Substitutions in a minibinder against a cold shock domain

The surface this binder covers is a face of β-strands, with exposed aromatic rings bordered by charged and polar side chains. It belongs to a cold shock domain-containing protein from a Chloroflexota bacterium. Every structure here is predicted, and each effect on binding is computed from the modelled interface rather than measured.

Target sequence: MAQGTISKLTDRGFGFIKQEDGTELFFHRSQVDGDAFDSLTQGQSVTYEKGMGQRSGKEEAQKVSPS

Starting 94-residue minibinder: QTYTLISAVIVYFPDDDFYLAKFDFKDENGKEITVPVVVDLNDPDSNGYYKVYPTNPKIIKSAKARAVEKDGKKMLEIIIQVDNKYEYVYKEMQ

The predicted pose of the binder on its target:
């Protein structure tokens, strides 16, 4: 379980999380716990897990939740 | 601070109609950094450029993307500005 902040949210169903090391990680709305994507805001603190995106085969944020 | 583009993985999200591009860079000390960028195919501008959501402006200074024909195929062309140069990356469109 990692901690970060939402650096970007879009109305297209995705966003980015700024990680503690300063890098950014993509997440899709389907990875937000409890169907809560629309309640998130830019700058909000979140917890997440790093997981392999099924399409990309590279790290994406999963189980994104407000912290 | 100089960054070298090592590779890119570009994948299509068919239900959402956008591409996620993950650019792998190496800094001058050999540290690898991945920068994600989304290219949204919805509502291209009057010149045919797609809306691009770049990240990490320290590394990717600007980004543009459009559909082009290359070798008889429809290609997504992504142009990113890294340091003082432009990198061109192509993905066959779905």
């Amino acid at each position: 379980m990692a901690q970060g902040t939402i650096s970007k949210l879009t109305d297209r169903g995705f966003g980015f999380i700024k990680q503690e090391d300063g890098t950014e990680l993509f997440f899709h709305r389907s990875q937000v716990d409890g169907d809560a994507f629309d309640s998130l805001t830019q700058g909000q603190s979140v917890t997440y897990e790093k997981g392999m995106g099924q399409r990309s085969g590279k790290e994406e944020a999963q189980k994104v939740s407000p912290s | 601070q100089t960054y070298t583009l090592i590779s890119a993985v570009i994948v299509y999200f068919p239900d959402d109609d956008f591409y996620l591009a993950k650019f792998d860079f190496k800094d001058e000390n050999g540290k690898e950094i991945t920068v994600p960028v989304v290219v949204d195919l919805n509502d291209p501008d009057s010149n045919g450029y797609y809306k691009v959501y770049p990240t990490n402006p320290k590394i990717i200074k600007s980004a543009k993307a459009r559909a082009v024909e290359k070798d008889g195929k429809k290609m997504l062309e992504i142009i990113i500005q890294v340091d003082n140069k432009y990198e061109y990356v192509y993905k066959e469109m779905q």

At the start, binder residues Phe13, Phe18, Leu20, Pro36, Val38, Tyr53 and Thr55 cover the target's Phe14, Phe16 and Phe26. The binder's Lys22, Asp24 and Asp40 form salt bridges with target Glu60, Lys58 and Arg12, respectively. Each mutant is made from the running best and compared with it, and residues belong to the binder unless marked as the target's.

The first mutant, p.Phe13Glu with p.Tyr53Glu, is predicted to diminish binding sharply. Phe13, on strand 1, lies against target Phe26, His28 and Arg55, while Tyr53, on strand 4, meets target Lys8, Thr10 and Phe14. No reliable complex emerges, plausibly because carboxylates replace these broad rings poorly.

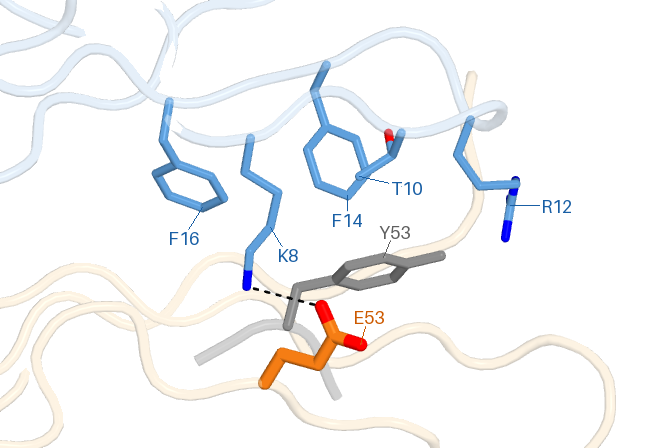
p.Tyr53Glu beside target Lys8, Thr10 and Phe14, with the old side chain gray, the new one orange and target residues blue. Here and below, any dashes link polar atoms that lie close in one sampled model; the description keeps to bonds found in a majority of the models.

Combining p.Phe18Ala, p.Lys22Arg and p.Pro36Ala greatly diminishes predicted binding. On strand 2, Ala18 no longer reaches target Phe26, though Arg22 keeps the salt bridge to target Glu60. On strand 3, Ala36 loses target Glu24. Thinner coverage of the aromatic face is a likely cause.

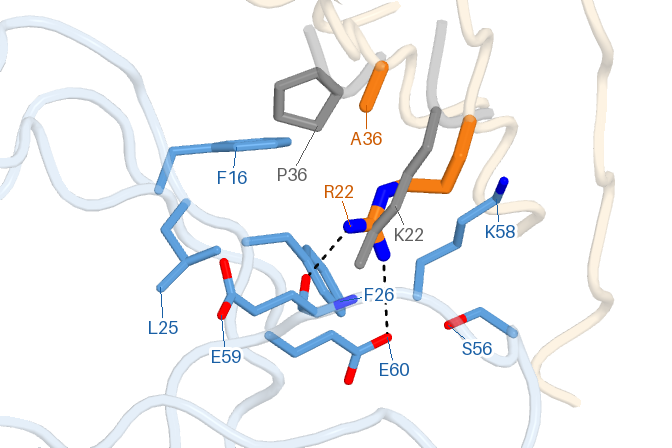
p.Lys22Arg and p.Pro36Ala with target Phe16, Lys58 and Glu60.

On its own, p.Phe13Asp is predicted to diminish binding severely. Asp13 and nearby Asp15 both gain salt bridges to target Arg55, but position 13 loses target Phe26 and His28. Charge pairing apparently cannot make up for the ring's packing.

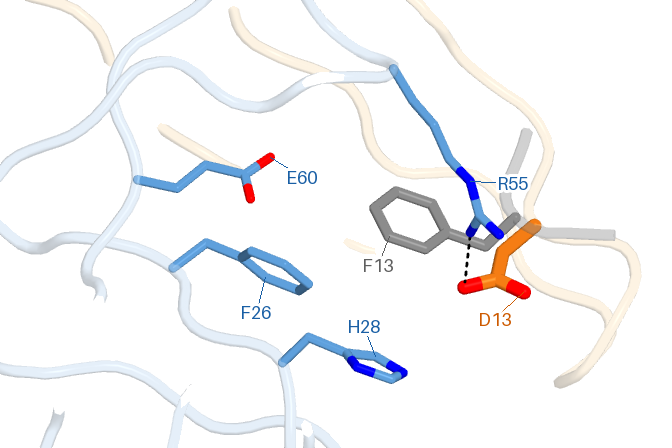
p.Phe13Asp with target Phe26, His28 and Arg55.

With p.Asp16Val and p.Phe18Tyr, modelled binding diminishes. Loop residue 16 keeps its backbone hydrogen bond to target Arg12, but valine's nonpolar side chain cannot keep the one to target His28. Tyr18 and the unchanged Phe13 also lose contact with target Phe26, so either substitution could be responsible.

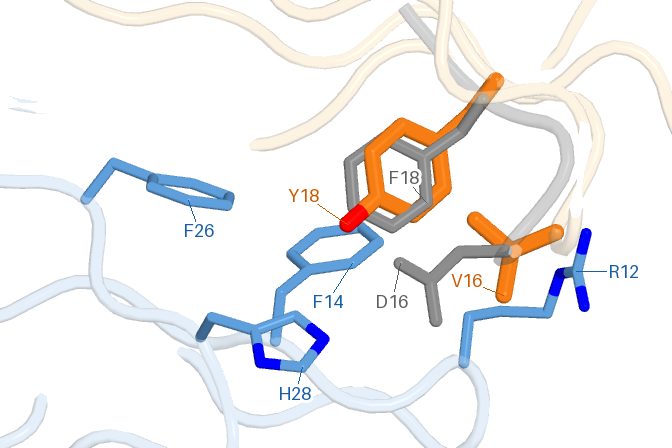
p.Phe18Tyr and p.Asp16Val with target Arg12, Phe14, Phe26 and His28.

The mutant carrying p.Phe13Ala, p.Leu20Phe and p.Tyr53Arg is predicted to diminish binding greatly. It removes two interface rings and enlarges the strand 2 residue facing target Phe26. The binder's placement becomes uncertain, so lost packing cannot be distinguished from crowding.

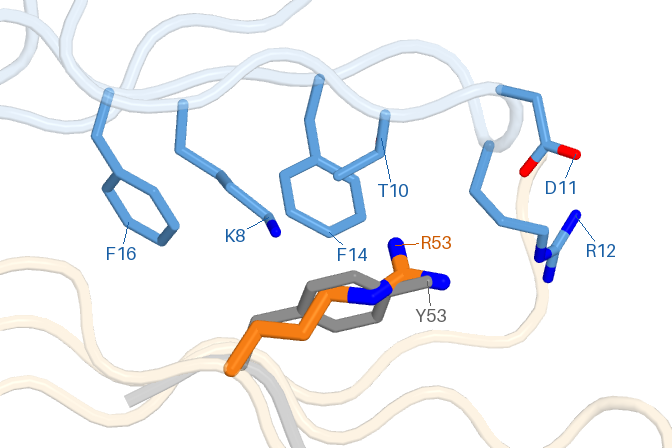
p.Tyr53Arg, overlaid on the earlier design's pose, with target Lys8, Thr10 and Phe14.

Pairing p.Asn42Asp with p.Tyr53Ile strongly diminishes computed binding. Loop residue 42 only grazes target Arg12 in either form. Ile53 retains target Lys8 and Phe14 but loses target Thr10, and hydrogen bonds to target Glu24 and Lys58 disappear elsewhere. A branched side chain may fit less well here than a flat ring.

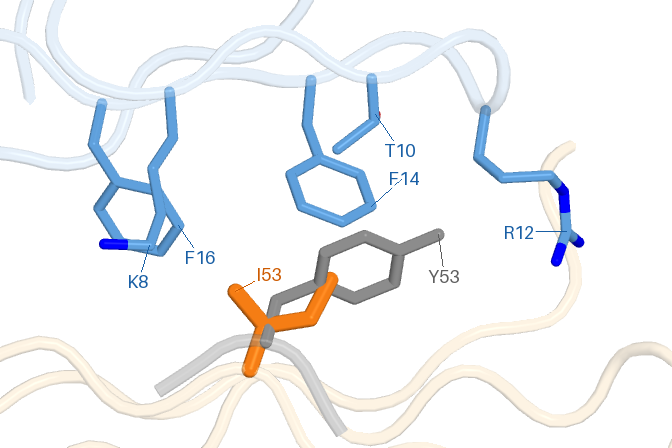
p.Tyr53Ile with target Lys8, Thr10 and Phe14.

Together, p.Pro36Lys and p.Thr55Trp are predicted to diminish binding sharply. Pro36 and the loop residue Thr55 both rest against target Phe16 and Glu24. Their larger replacements may crowd this patch, though there is no dependable model to show it.

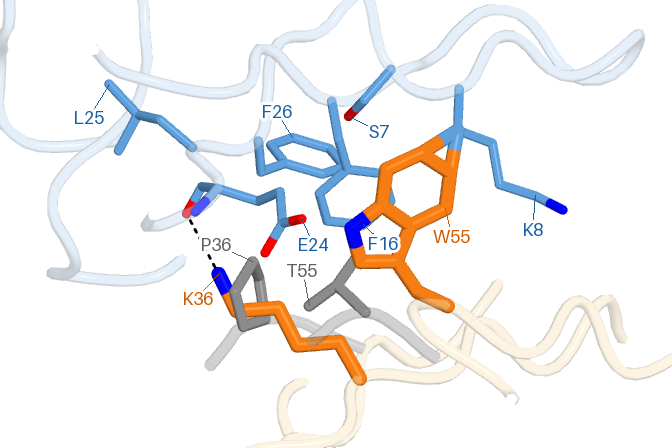
p.Thr55Trp and p.Pro36Lys with target Phe16 and Glu24.

The single substitution p.Val38Lys severely diminishes predicted binding. From strand 3, Val38 touches target Phe14, Phe16 and Phe26. The mutant cannot be placed with confidence, probably because it would bury a charge among these rings.

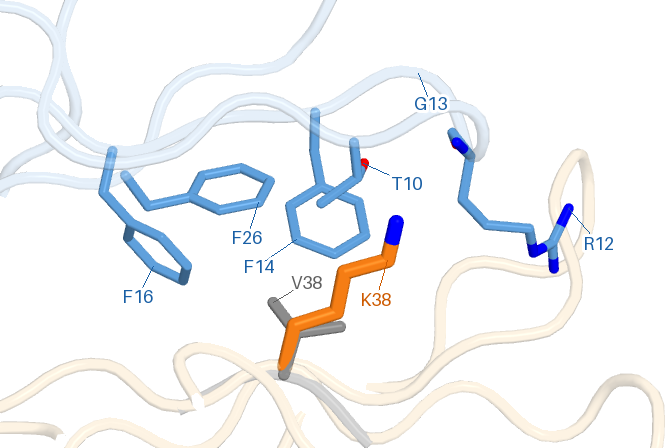
p.Val38Lys, overlaid on the earlier design's pose, with target Phe14, Phe16 and Phe26.

Lengthening two acidic side chains, through p.Asp16Glu and p.Asp17Glu, is predicted to diminish binding greatly. Glu16 keeps the hydrogen bonds to target Arg12 and His28, and residue 17, on strand 2, remains peripheral. Pro36 loses target Glu24, but the contacts do not explain so large an effect.

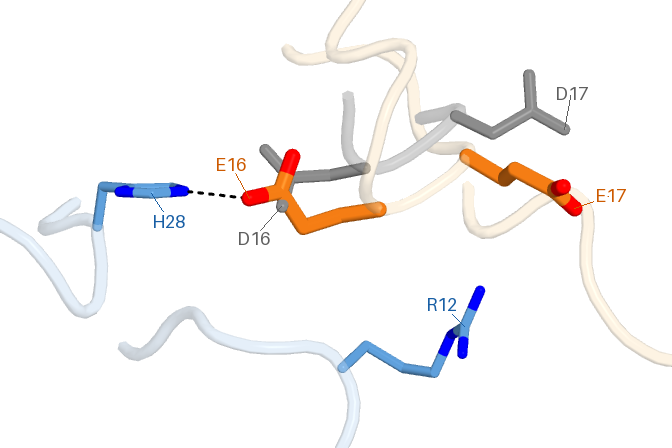
p.Asp16Glu and p.Asp17Glu with target Arg12 and His28.

With p.Val38Ile, computed binding diminishes sharply. Isoleucine meets the same target phenylalanines as valine, while Asn56 loses its backbone hydrogen bond to target Glu24. One extra carbon may be enough to disturb how the two proteins sit together.

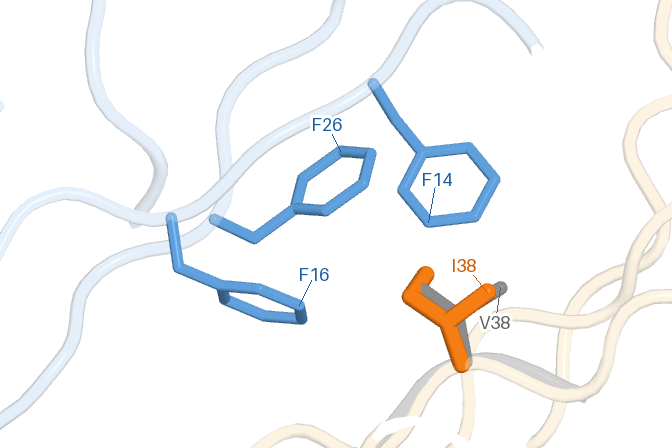
p.Val38Ile with target Phe14, Phe16 and Phe26.

The combination of p.Val11Ala, p.Asp17Ser and p.Phe18Arg is predicted to diminish binding strongly. It trims the strand 1 valine that meets target Arg55 and Ser56, and puts a charge where Phe18 covers target Phe14 and Phe26. Lost nonpolar packing may be why no convincing complex results.

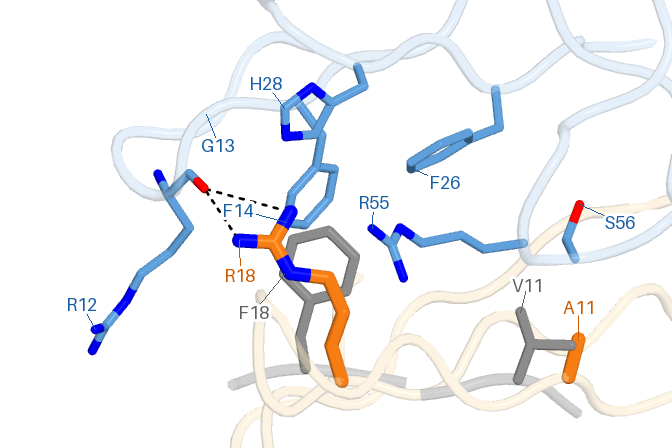
p.Phe18Arg and p.Val11Ala with target Phe14, Phe26, Arg55 and Ser56.

Introducing p.Phe13Glu, p.Phe18Leu and p.Asp24Lys greatly diminishes modelled binding. Two rings facing target Phe26 are removed, and the strand 2 partner of target Lys58 becomes a like charge. Both changes could hurt, but the arrangement is too uncertain to interpret.

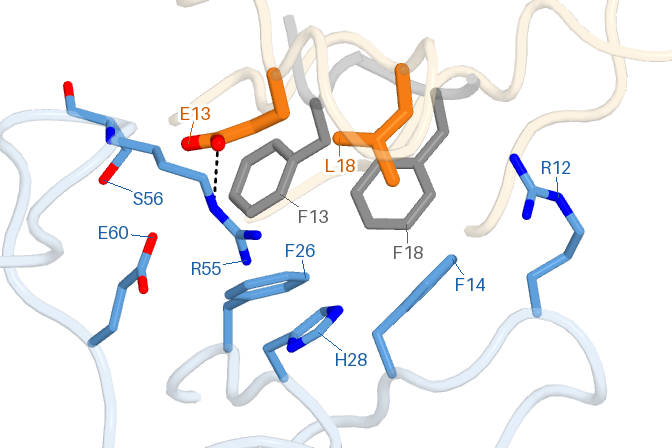
p.Phe13Glu and p.Phe18Leu with target Phe14, Phe26, His28 and Arg55.

A mutant with p.Leu20Lys, p.Asn42Val and p.Tyr53Phe is predicted to diminish binding severely. It yields no trustworthy binding mode. A lysine against target Phe26 is a reasonable suspect, although Val42 and the loss of Tyr53's hydroxyl are not tested separately.

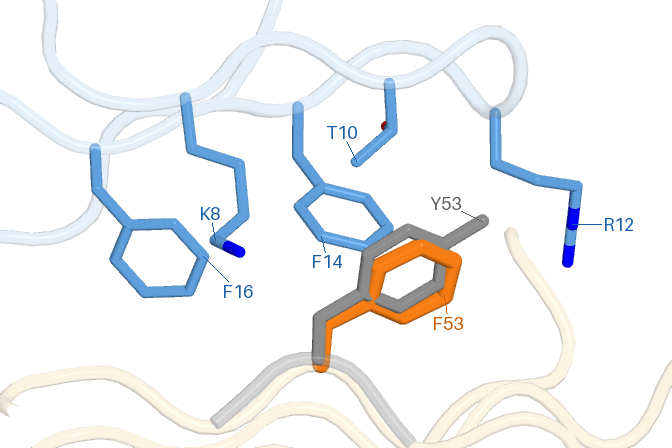
p.Tyr53Phe with target Lys8, Thr10 and Phe14.

Combining p.Leu20Val, p.Asn42Lys and p.Pro54Lys is predicted to boost binding. Val20 preserves nonpolar contact with target Phe26, and Lys42 now lies against target Arg12 despite their like charges. Residue 54, on strand 4, has no consistent target contact before or after. Added packing, including Val9 against target Ser56, may help, but no substitution can be credited alone. All three carry forward, and this mutant replaces the starting design as the running best.

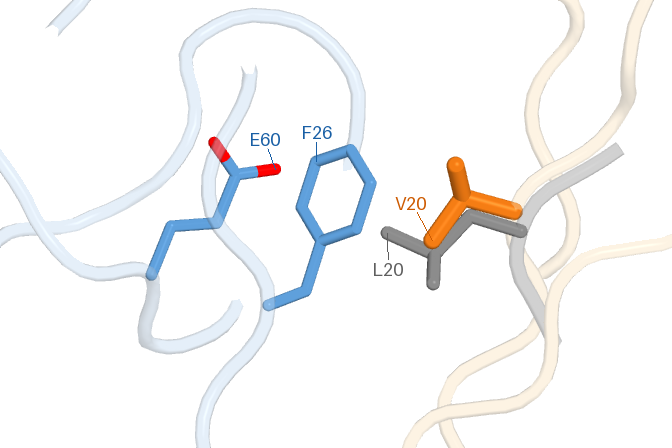
p.Leu20Val with target Phe26 and Glu60.

Adding p.Val11Tyr and p.Thr55Trp sharply diminishes predicted binding. Tyr11 gains a hydrogen bond to target Glu60, and Trp55 reaches target Ser7 and Lys8. However, Phe13 loses target Arg55, and Asp16 stops packing against target His28. The bulky residues may gain their contacts at the expense of the existing fit.

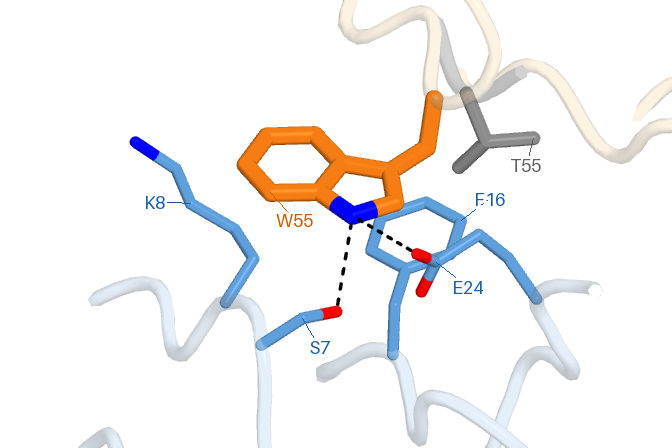
p.Thr55Trp with target Ser7, Lys8, Phe16 and Glu24.

By itself, p.Phe13Tyr is predicted to boost binding, and it joins the running best. Tyrosine keeps the ring against target Phe26, His28 and Arg55, consistent with a preference for an aromatic residue here. No new hydrogen bond appears, so the contacts leave its advantage over phenylalanine unexplained.

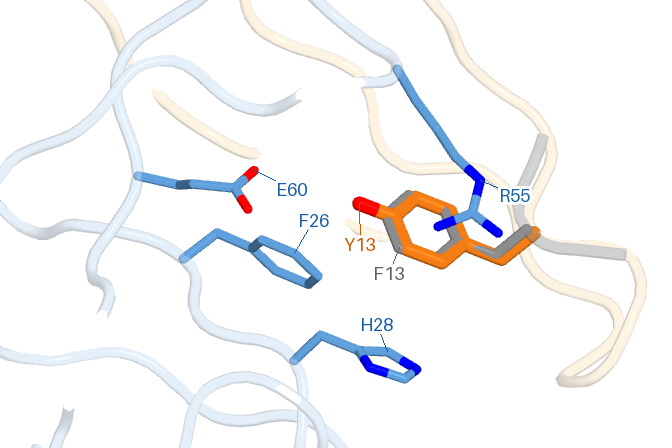
p.Phe13Tyr with target Phe26, His28 and Arg55.

With p.Tyr12Lys, p.Pro36Asp and p.Tyr53Ala, computed binding diminishes. Residue 12, on strand 1, still only brushes target Arg55. In the running best, Pro36 touches target Phe16, Glu24, Leu25 and Phe26, whereas Asp36 keeps only the last. Ala53 loses target Thr10 and Phe14. A new salt bridge from Asp17 to target Arg12 seems insufficient to offset the lost packing.

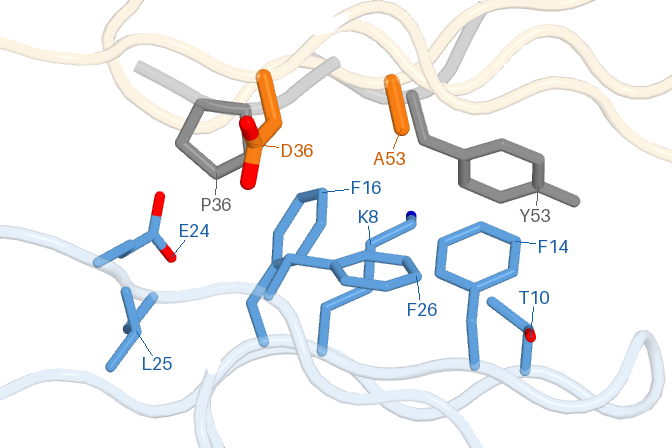
p.Tyr53Ala and p.Pro36Asp with target Thr10, Phe14, Phe16 and Phe26.

The pair p.Val20Leu and p.Lys22His is predicted to boost binding, and both are kept. The original leucine returns against target Phe26. His22 gives up lysine's salt bridge and its hydrogen bonds to target Ser56, Lys58 and Glu59, but sits against target Lys58 and Glu60 and hydrogen-bonds to the latter. A compact polar ring may suit this edge, though leucine could also account for the gain.

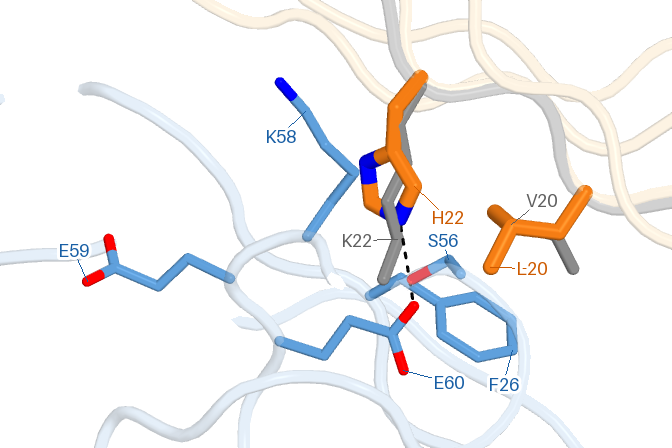
p.Lys22His and p.Val20Leu with target Phe26, Lys58 and Glu60.

This last mutant is the best overall. Relative to the start, it carries p.Phe13Tyr, p.Lys22His, p.Asn42Lys and p.Pro54Lys, which together are predicted to boost binding greatly, with a confidently modelled interface.

Final sequence: QTYTLISAVIVYYPDDDFYLAHFDFKDENGKEITVPVVVDLKDPDSNGYYKVYKTNPKIIKSAKARAVEKDGKKMLEIIIQVDNKYEYVYKEMQ

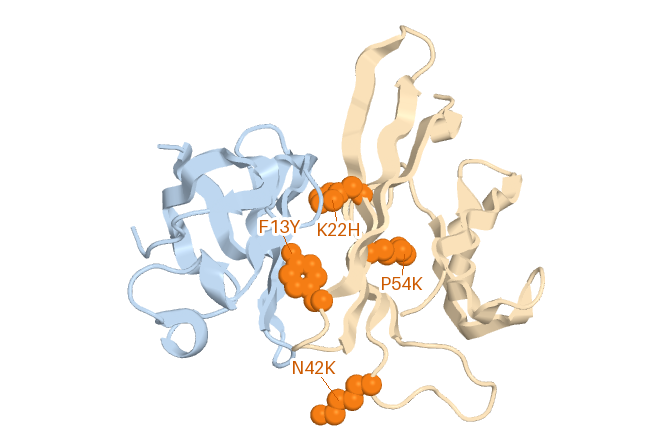
The final complex, with the target pale blue, the binder pale orange and side chains that differ from the start as orange spheres.

Against this target, the predictions favor a closely fitted, largely nonpolar cover for its Phe14, Phe16 and Phe26. In the binder, that means aromatic rings at 13, 18 and 53, preferably tyrosine at 13, with leucine or valine at 20, valine at 38, and the compact Pro36 and Thr55. Around them, the favored design supplies polar partners: Asp16 for target His28, His22 for target Glu60, Asp24 for target Lys58, and Asp40 for target Arg12, with Lys42 alongside. The predictions disfavor placing charges on the aromatic face, stripping away the rings that cover it, and adding bulk at 38 or, less certainly, at 55, even when new contacts appear.